Interviewer: The target is a NERD domain-containing protein from Verrucomicrobiota: MVIESIRQFNHAVPFVPYEIHMASGEHYDVPHPDFISISPRGSFVVVIDAKERPHHLNALLIERATLLNGQKRRRLRKRP

The starting antibody Fv has a heavy chain (HC) and a light chain (LC), each numbered sequentially: VH: QVQLQESGPGLVKPSETLSLTCTVSGFSIIDSAWHWVRQAPGKGLEWLGVIIYWLGARYNTPFTSRLTISVDTSKNQFSLKLSSVTAADTAVYYCARSEERAFQHWGQGTLVTVSS VL: EIVLTQSPDFQSVTPKEKVTITCRASQSVEFLLHWYQQKPDQSPKLLIKHASELASGIPSRFSGSGSGTDFTLTINSLEAEDAATYYCQQGLELPYTFGQGTKLEIK

Backbone model:
């Protein structure tokens, strides 16, 4: 299940940024585990964007989660 | 076991800069979100700010002009500097680590008194 | 800024009784509402994450419920060691905010 993959990504050490792809075609970047929270039953996910705006995502509408490559990871980070 | 330990002077004169360091063991400073939270004597908890090494710091609104949070990766530490202190800044200062925006680990706290 | 209002501010309770503490948010915090216990001269300790998830090592007599704006912490069969101040905290929006606290004392 995609939610279990998201849980595994959130707990990885070192953490690797990833992208959530919605069935609608929208994408949400998760640059750090503090920018995503999974509801207790796994039915919703709250992703917080770079402007600190929360996005409520229905777990049934999450198509996939994809680890970002090194080029994309560097673009999300503000330090070397 | 993740452990956080605050250190710094317990007494600071008014108008000077309060400076604290949190030493972290059991977890890398670059891999989490690190916070300062304070508690005035007999009062509740007040969040001051957060730093994520790769993403920078964010501060509670009243402190944006005088609070700095920074990371020292070589020592696995993060720090707080609060300038122009007054008696209102007297509090126990906690460092904390968050996970999914909850404070999972806390330091023991250190009392800082602002007095002549 | 999201204000969290706890009720009651103070409660004196008898051991083995059920205790209920509420936290009301000024706007929805979804499920990002957490509970902490703080004993005198100690740092806060996470009890409940995400409204209802019991933190590791926390006794099962503690439970949490709620979503949106109304949340409850329950202590089923209070023990003497549960005398403490309890805080709710929201993690949805910066700045993170805490409730004013609920102090429990043992009769």
């Amino acid at each position: 299940m995609v939610i279990e993959s998201i849980r595994q990504f959130n707990h990885a050490v070192p953490f690797v940024p990833y992208e959530i792809h919605m069935a609608s075609g929208e994408h949400y970047d998760v640059p750090h585990p503090d920018f995503i929270s999974i509801s207790p039953r796994g039915s919703f996910v709250v992703v917080i964007d770079a402007k600190e705006r929360p996005h409520h995502l229905n777990a049934l509408l999450i198509e996939r989660a994809t680890l970002l490559n090194g080029q994309k990871r560097r673009r999300l980070r503000k330090r070397p | 076991q993740v452990q956080l330990q605050e250190s710094g002077p317990g007494l600071v004169k008014p108008s000077e800069t309060l400076s604290l360091t949190c030493t972290v063991s059991g977890f890398s400073i670059i891999d989490s979100a690190w916070h300062w939270v304070r508690q005035a004597p007999g009062k509740g908890l007040e969040w001051l700010g957060v730093i994520i090494y790769w993403l920078g710091a964010r501060y509670n609104t009243p402190f944006t002009s005088r609070l700095t949070i920074s990371v020292d990766t070589s020592k696995n530490q993060f720090s707080l500097k609060l300038s122009s202190v007054t008696a209102a800044d007297t509090a126990v200062y906690y460092c904390a680590r968050s996970e999914e925006r909850a404070f999972q680990h806390w330091g023991q706290g250190t009392l800082v008194t602002v007095s002549s | 800024e999201i204000v969290l209002t706890q009720s009651p501010d103070f409660q004196s309770v008898t051991p083995k009784e059920k205790v209920t503490i509420t936290c009301r948010a000024s706007q929805s915090v979804e499920f990002l509402l957490h509970w902490y216990q703080q004993k005198p001269d100690q740092s806060p300790k996470l009890l409940i994450k995400h409204a209802s998830e019991l933190a590791s090592g926390i006794p099962s007599r503690f439970s949490g419920s709620g979503s949106g704006t109304d949340f409850t912490l329950t202590i089923n069969s209070l023990e003497a060691e549960d005398a403490a101040t309890y805080y709710c905290q929201q993690g949805l929006e910066l700045p993170y905010t805490f409730g004013q606290g609920t102090k429990l004392e043992i009769k």

Designer: All structures and shifts in binding here are predictions, not measurements.

Interviewer: What does LC E93Y do in the first round?

Designer: It is predicted to be advantageous and becomes the incumbent. The glutamate in CDR-L3 has no stable partner, while tyrosine rests against target P54. Aromatic rings sit well on proline, which may explain the gain.

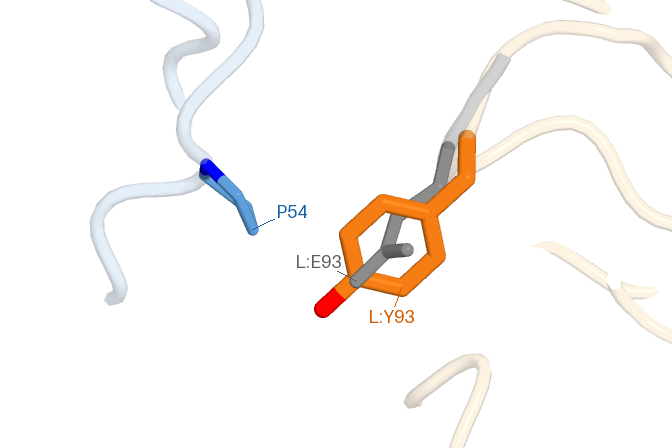
LC E93Y beside target P54, with the old side chain gray, the new one orange and the target blue. Each close-up shows one of several predicted models, with close polar atoms joined by dashes; the text counts only contacts that most of the models share.

Interviewer: And HC E99Y, in CDR-H3?

Designer: Computed binding goes up, so the change stays. Glutamate only grazes target H11. Tyrosine lies against target N10, H11 and P33 and hydrogen-bonds to H11, apparently using both ring and hydroxyl. The neighbouring HC E100 also gains a backbone hydrogen bond to target S37.

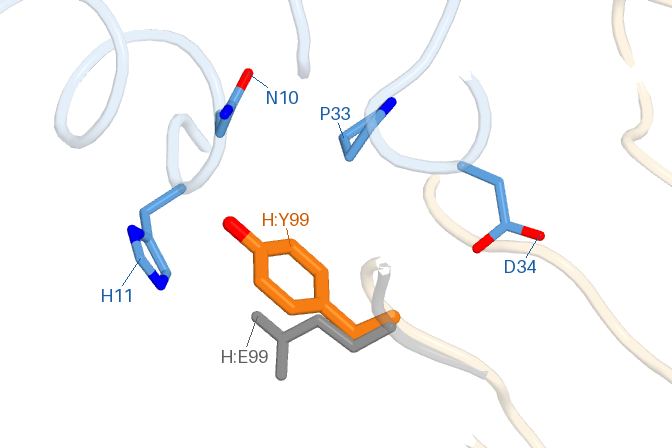
HC E99Y with target N10, H11, P33 and D34.

Interviewer: What about HC R101M, in the same loop?

Designer: The predicted effect is strongly negative, and the incumbent stands. Methionine touches target D34, F35, I36 and I48, but gives up arginine's salt bridge to target E52 and its hydrogen bond to the D34 backbone. LC Y96 loses its bond to D34 too. Extra nonpolar contact seems a poor substitute for this polar network.

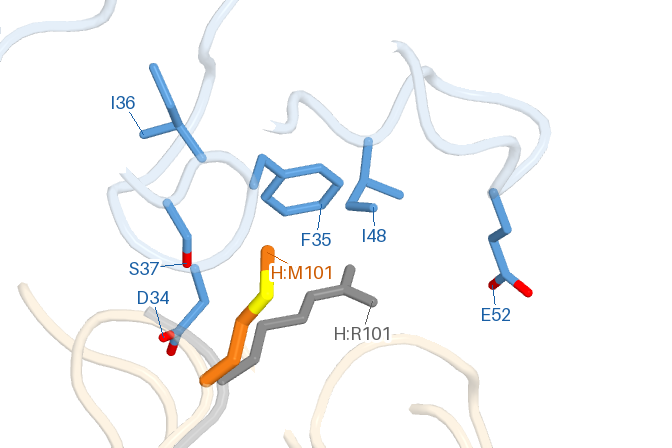
HC R101M with target D34, F35, I36, I48 and E52.

Interviewer: How do HC S32G and LC Y96R fare together?

Designer: They outperform the incumbent in silico, and both carry forward. HC position 32, in CDR-H1, only brushes target H32 either way. In CDR-L3, arginine turns a hydrogen bond to target D34 into a salt bridge. HC R101 also bridges to D34, and the HC D31 backbone bonds to target H32, though LC F31 leaves target P40. Positive charge around D34 plausibly helps, but neither change is tested alone.

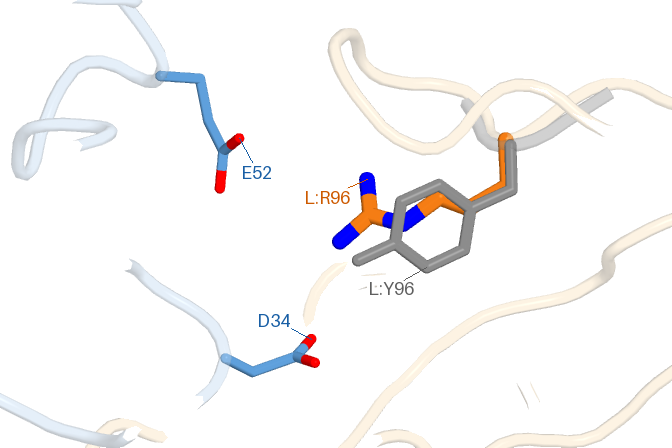
LC Y96R with target D34 and E52.

Interviewer: What happens with HC Y53H?

Designer: It is predicted to be tolerated, with no gain, so tyrosine stays. This CDR-H2 tyrosine leans on target R79 and bonds to it through the backbone, whereas histidine makes no lasting contact. That suggests these interactions contribute little.

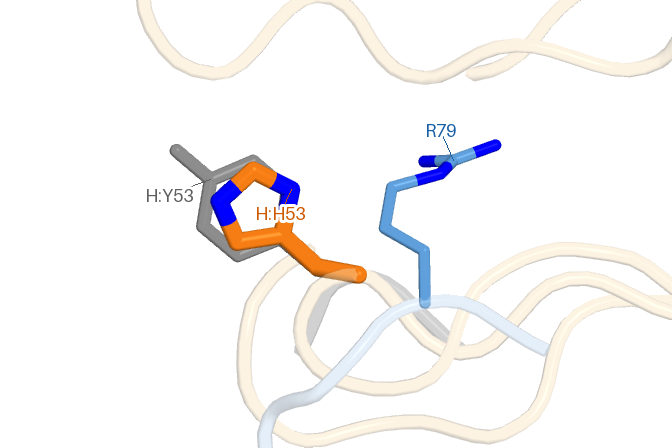
HC Y53H with target R79.

Interviewer: And HC R101L?

Designer: It is predicted to bind more weakly and is dropped. Leucine keeps the main-chain bond to target D34 and the contact with I48, but cannot form salt bridges to target D34 and E52. The bridge from LC R96 to D34 also disappears. A hydrophobic side chain again seems ill suited to this acidic patch.

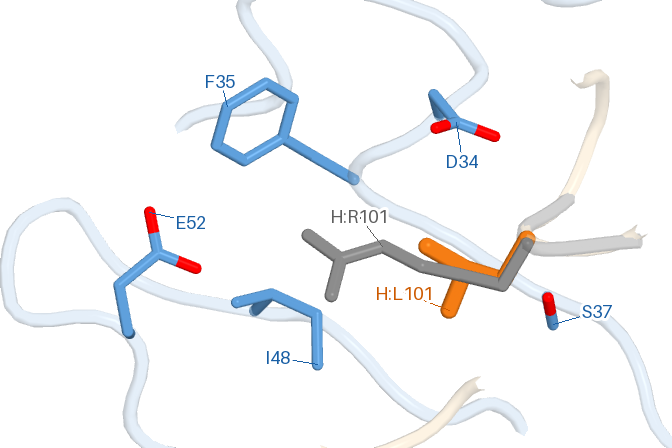
HC R101L with target D34, I48 and E52.

Interviewer: What does LC Y93R do?

Designer: Computed binding is about level, and the incumbent keeps tyrosine. Arginine also lies against target P54, while LC E53 picks up contact with target P40. Covering P54 may matter more than having a ring, since the original glutamate makes no such contact.

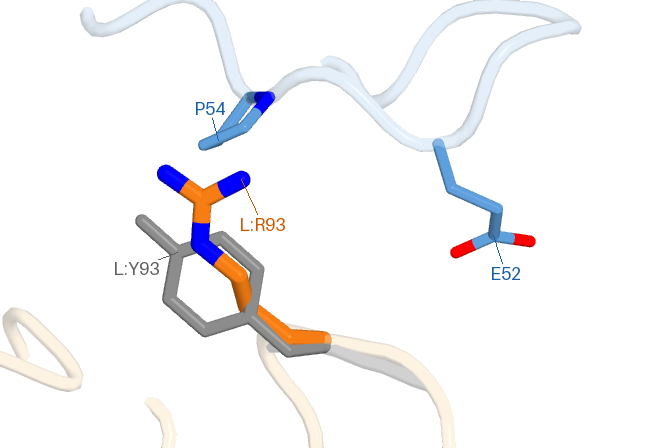
LC Y93R with target E52 and P54.

Interviewer: How about HC L55R with HC R58Y, both in CDR-H2?

Designer: The pair is predicted to be severely damaging and is discarded. Leucine sits on the nonpolar target residues P31 and F35, while its replacement lies against target R79, putting like charges together. Tyrosine at HC 58 finds no steady partner, losing the salt bridge to target E52 and the hydrogen bond to the target A50 backbone. Either change could be responsible, or both.

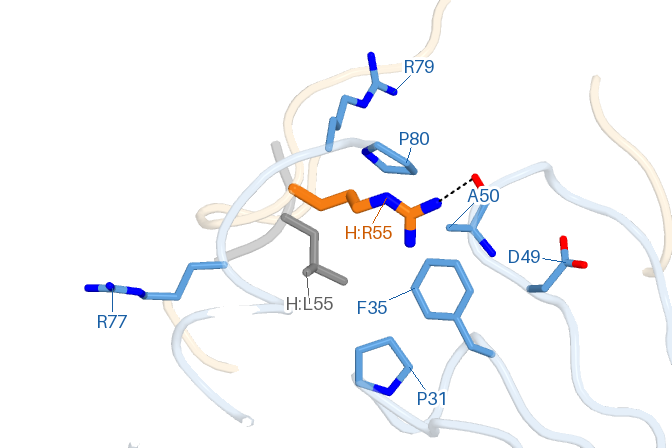
HC L55R with target P31, F35 and R79.

Interviewer: What comes of LC F31Y, in CDR-L1?

Designer: It underperforms in silico, so phenylalanine remains. Tyrosine preserves the packing against target S37, I38, S39 and V46, reaches P40, and adds hydrogen bonds to the backbones of S37, S39 and V46. However, HC E100 loses its bonds to target S37 and I38. The contacts do not clearly explain the decline, though stripping water from a hydroxyl can cost more than new bonds repay.

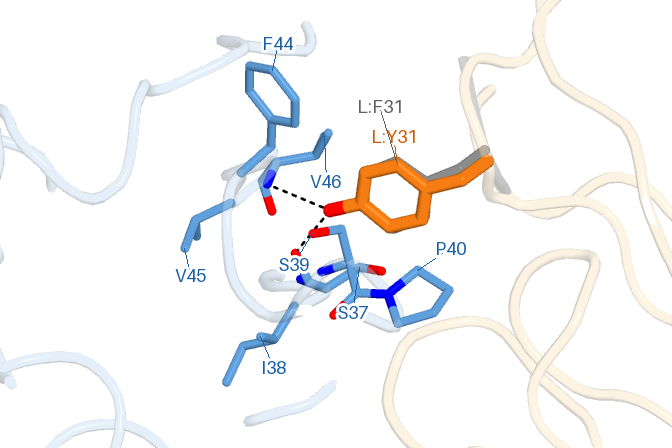
LC F31Y with target S37, I38, S39, P40 and V46.

Interviewer: And HC S98K with HC Y99T?

Designer: Computed binding goes down sharply, and neither is kept. Lysine replaces serine's hydrogen bond to target D34 with a salt bridge, but threonine abandons tyrosine's hold on target N10, H11 and P33. HC E100 gains a bond to H11 while losing its backbone bonds to target D34 and S37. The missing ring may be costly, or lysine may crowd the loop; this round cannot separate them.

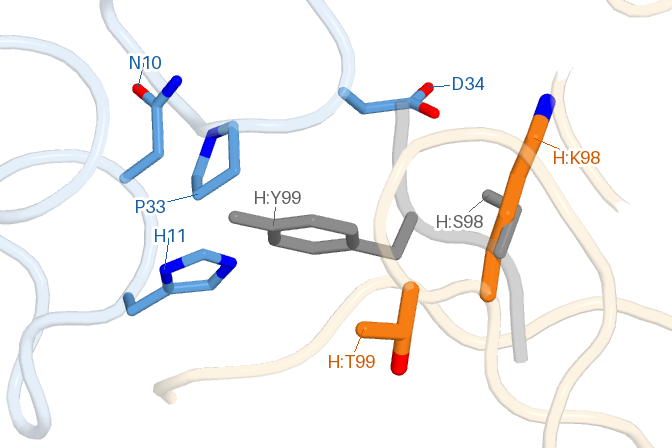
HC S98K and Y99T with target N10, H11, P33 and D34.

Interviewer: What about HC R101M combined with LC H50Y?

Designer: That design is predicted to bind far more weakly, leaving the incumbent in place. Methionine again trades arginine's charge pairing for wider packing. In CDR-L2, histidine hydrogen-bonds to target S37 and the I38 backbone and rests on S37 and P40, which tyrosine merely skims. Since R101M alone is already very damaging in the earlier prediction, the share due to H50Y is unclear.

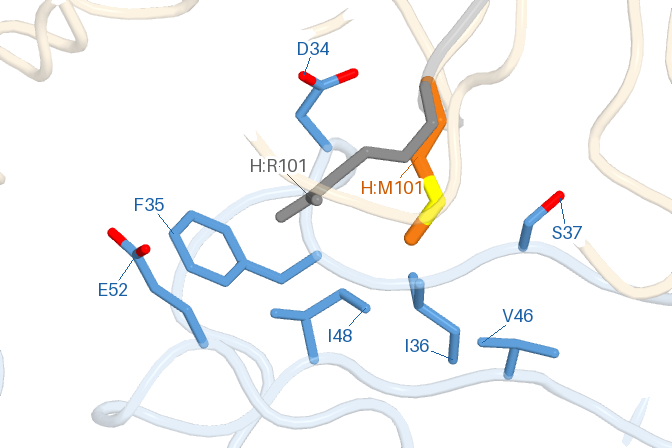
HC R101M with target D34, F35, I36, S37, I48 and E52.

Interviewer: How do HC R101K and LC L94H do?

Designer: Their predicted effect is negative, so both are set aside. Lysine retains the hydrogen bonds to target D34 and the contact with I48, yet lacks the salt bridges to target D34 and E52. Histidine in CDR-L3 touches E52 just as leucine does. Arginine's reach and broad charged tip may matter beyond charge alone, though L94H could contribute.

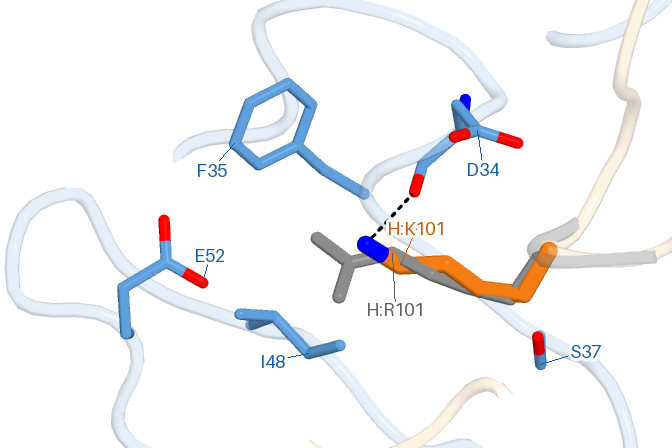
HC R101K with target D34, I48 and E52.

Interviewer: And LC L92I?

Designer: It is neutral in silico and is not adopted. Both isomers meet target P54 from CDR-L3, so this contact appears indifferent to where the side chain branches.

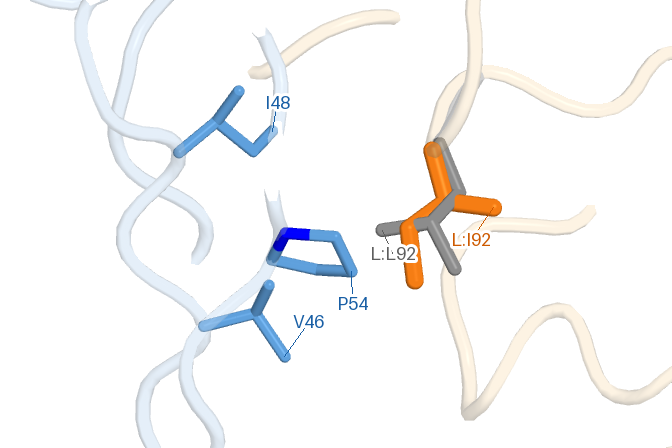
LC L92I with target V46, I48 and P54.

Interviewer: What follows from HC L55T with LC F31I?

Designer: Computed binding falls steeply, and the incumbent holds. Threonine leaves target P31 and F35, making only glancing contact with target L76 and K78. Isoleucine touches target F44 in place of S37, I38, S39 and V46. Both smaller side chains give up their original patches, which probably explains the drop, although their separate costs are unknown.

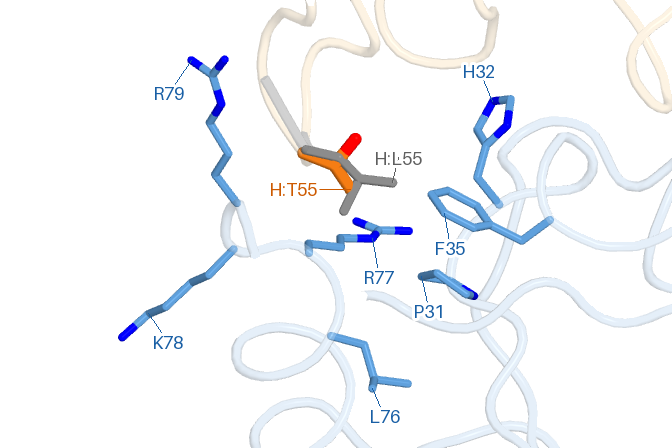
HC L55T with target P31, F35, L76 and K78.

Interviewer: What does HC E100Q do?

Designer: Predicted binding is essentially unchanged, and glutamate stays. Glutamine keeps the backbone bonds to target D34 and S37 and the packing on S37. The bond to the target I38 backbone goes, as does HC Y99's packing on target H11. This position seems to work more through its main chain than its charge.

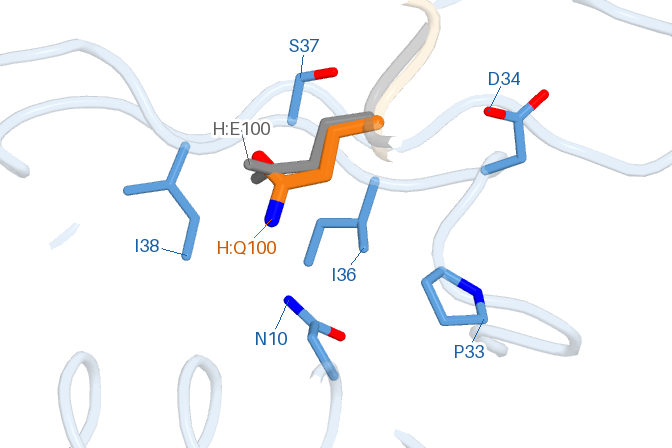
HC E100Q with target D34, S37 and I38.

Interviewer: Which design is best overall?

Designer: The incumbent from round four, carrying HC S32G, HC E99Y, LC E93Y and LC Y96R. It is predicted to bind far more tightly than the start, with a confidently modelled interface. Its sequence is: VH: QVQLQESGPGLVKPSETLSLTCTVSGFSIIDGAWHWVRQAPGKGLEWLGVIIYWLGARYNTPFTSRLTISVDTSKNQFSLKLSSVTAADTAVYYCARSYERAFQHWGQGTLVTVSS VL: EIVLTQSPDFQSVTPKEKVTITCRASQSVEFLLHWYQQKPDQSPKLLIKHASELASGIPSRFSGSGSGTDFTLTINSLEAEDAATYYCQQGLYLPRTFGQGTKLEIK

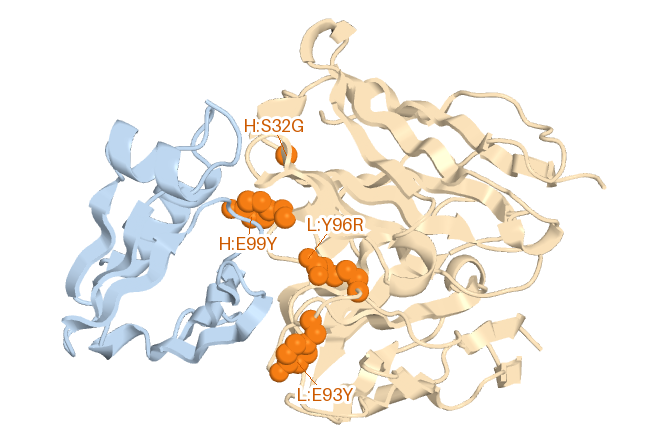
The whole final complex, with the target pale blue, the binder pale orange and side chains that differ from the start as orange spheres.

Interviewer: What does this target want from a binder?

Designer: The predictions favor arginines around target D34 and E52: HC R101 reaching both, LC R96 at D34 and HC R58 at E52, with the small HC S98 also bonding to D34. Of these, only R101 is tested alone.

Around that acidic centre, they favor tyrosine at HC 99 against target N10, H11 and P33, and tyrosine or arginine at LC 93 over target P54. They prefer phenylalanine at LC 31 against target S37 to S39 and V46. Paired changes also suggest keeping hydrophobic HC L55 on target P31 and F35, and, less certainly, hydrogen-bonding LC H50 by target S37. HC 53, HC 100 and LC 92 each tolerate the similar residue tried.

The predictions argue against hydrophobic replacements for HC R101 and a hydroxyl on LC F31. More tentatively, they disfavor lysine at HC 101, smaller side chains on the packing patches, and positive charge beside target R79.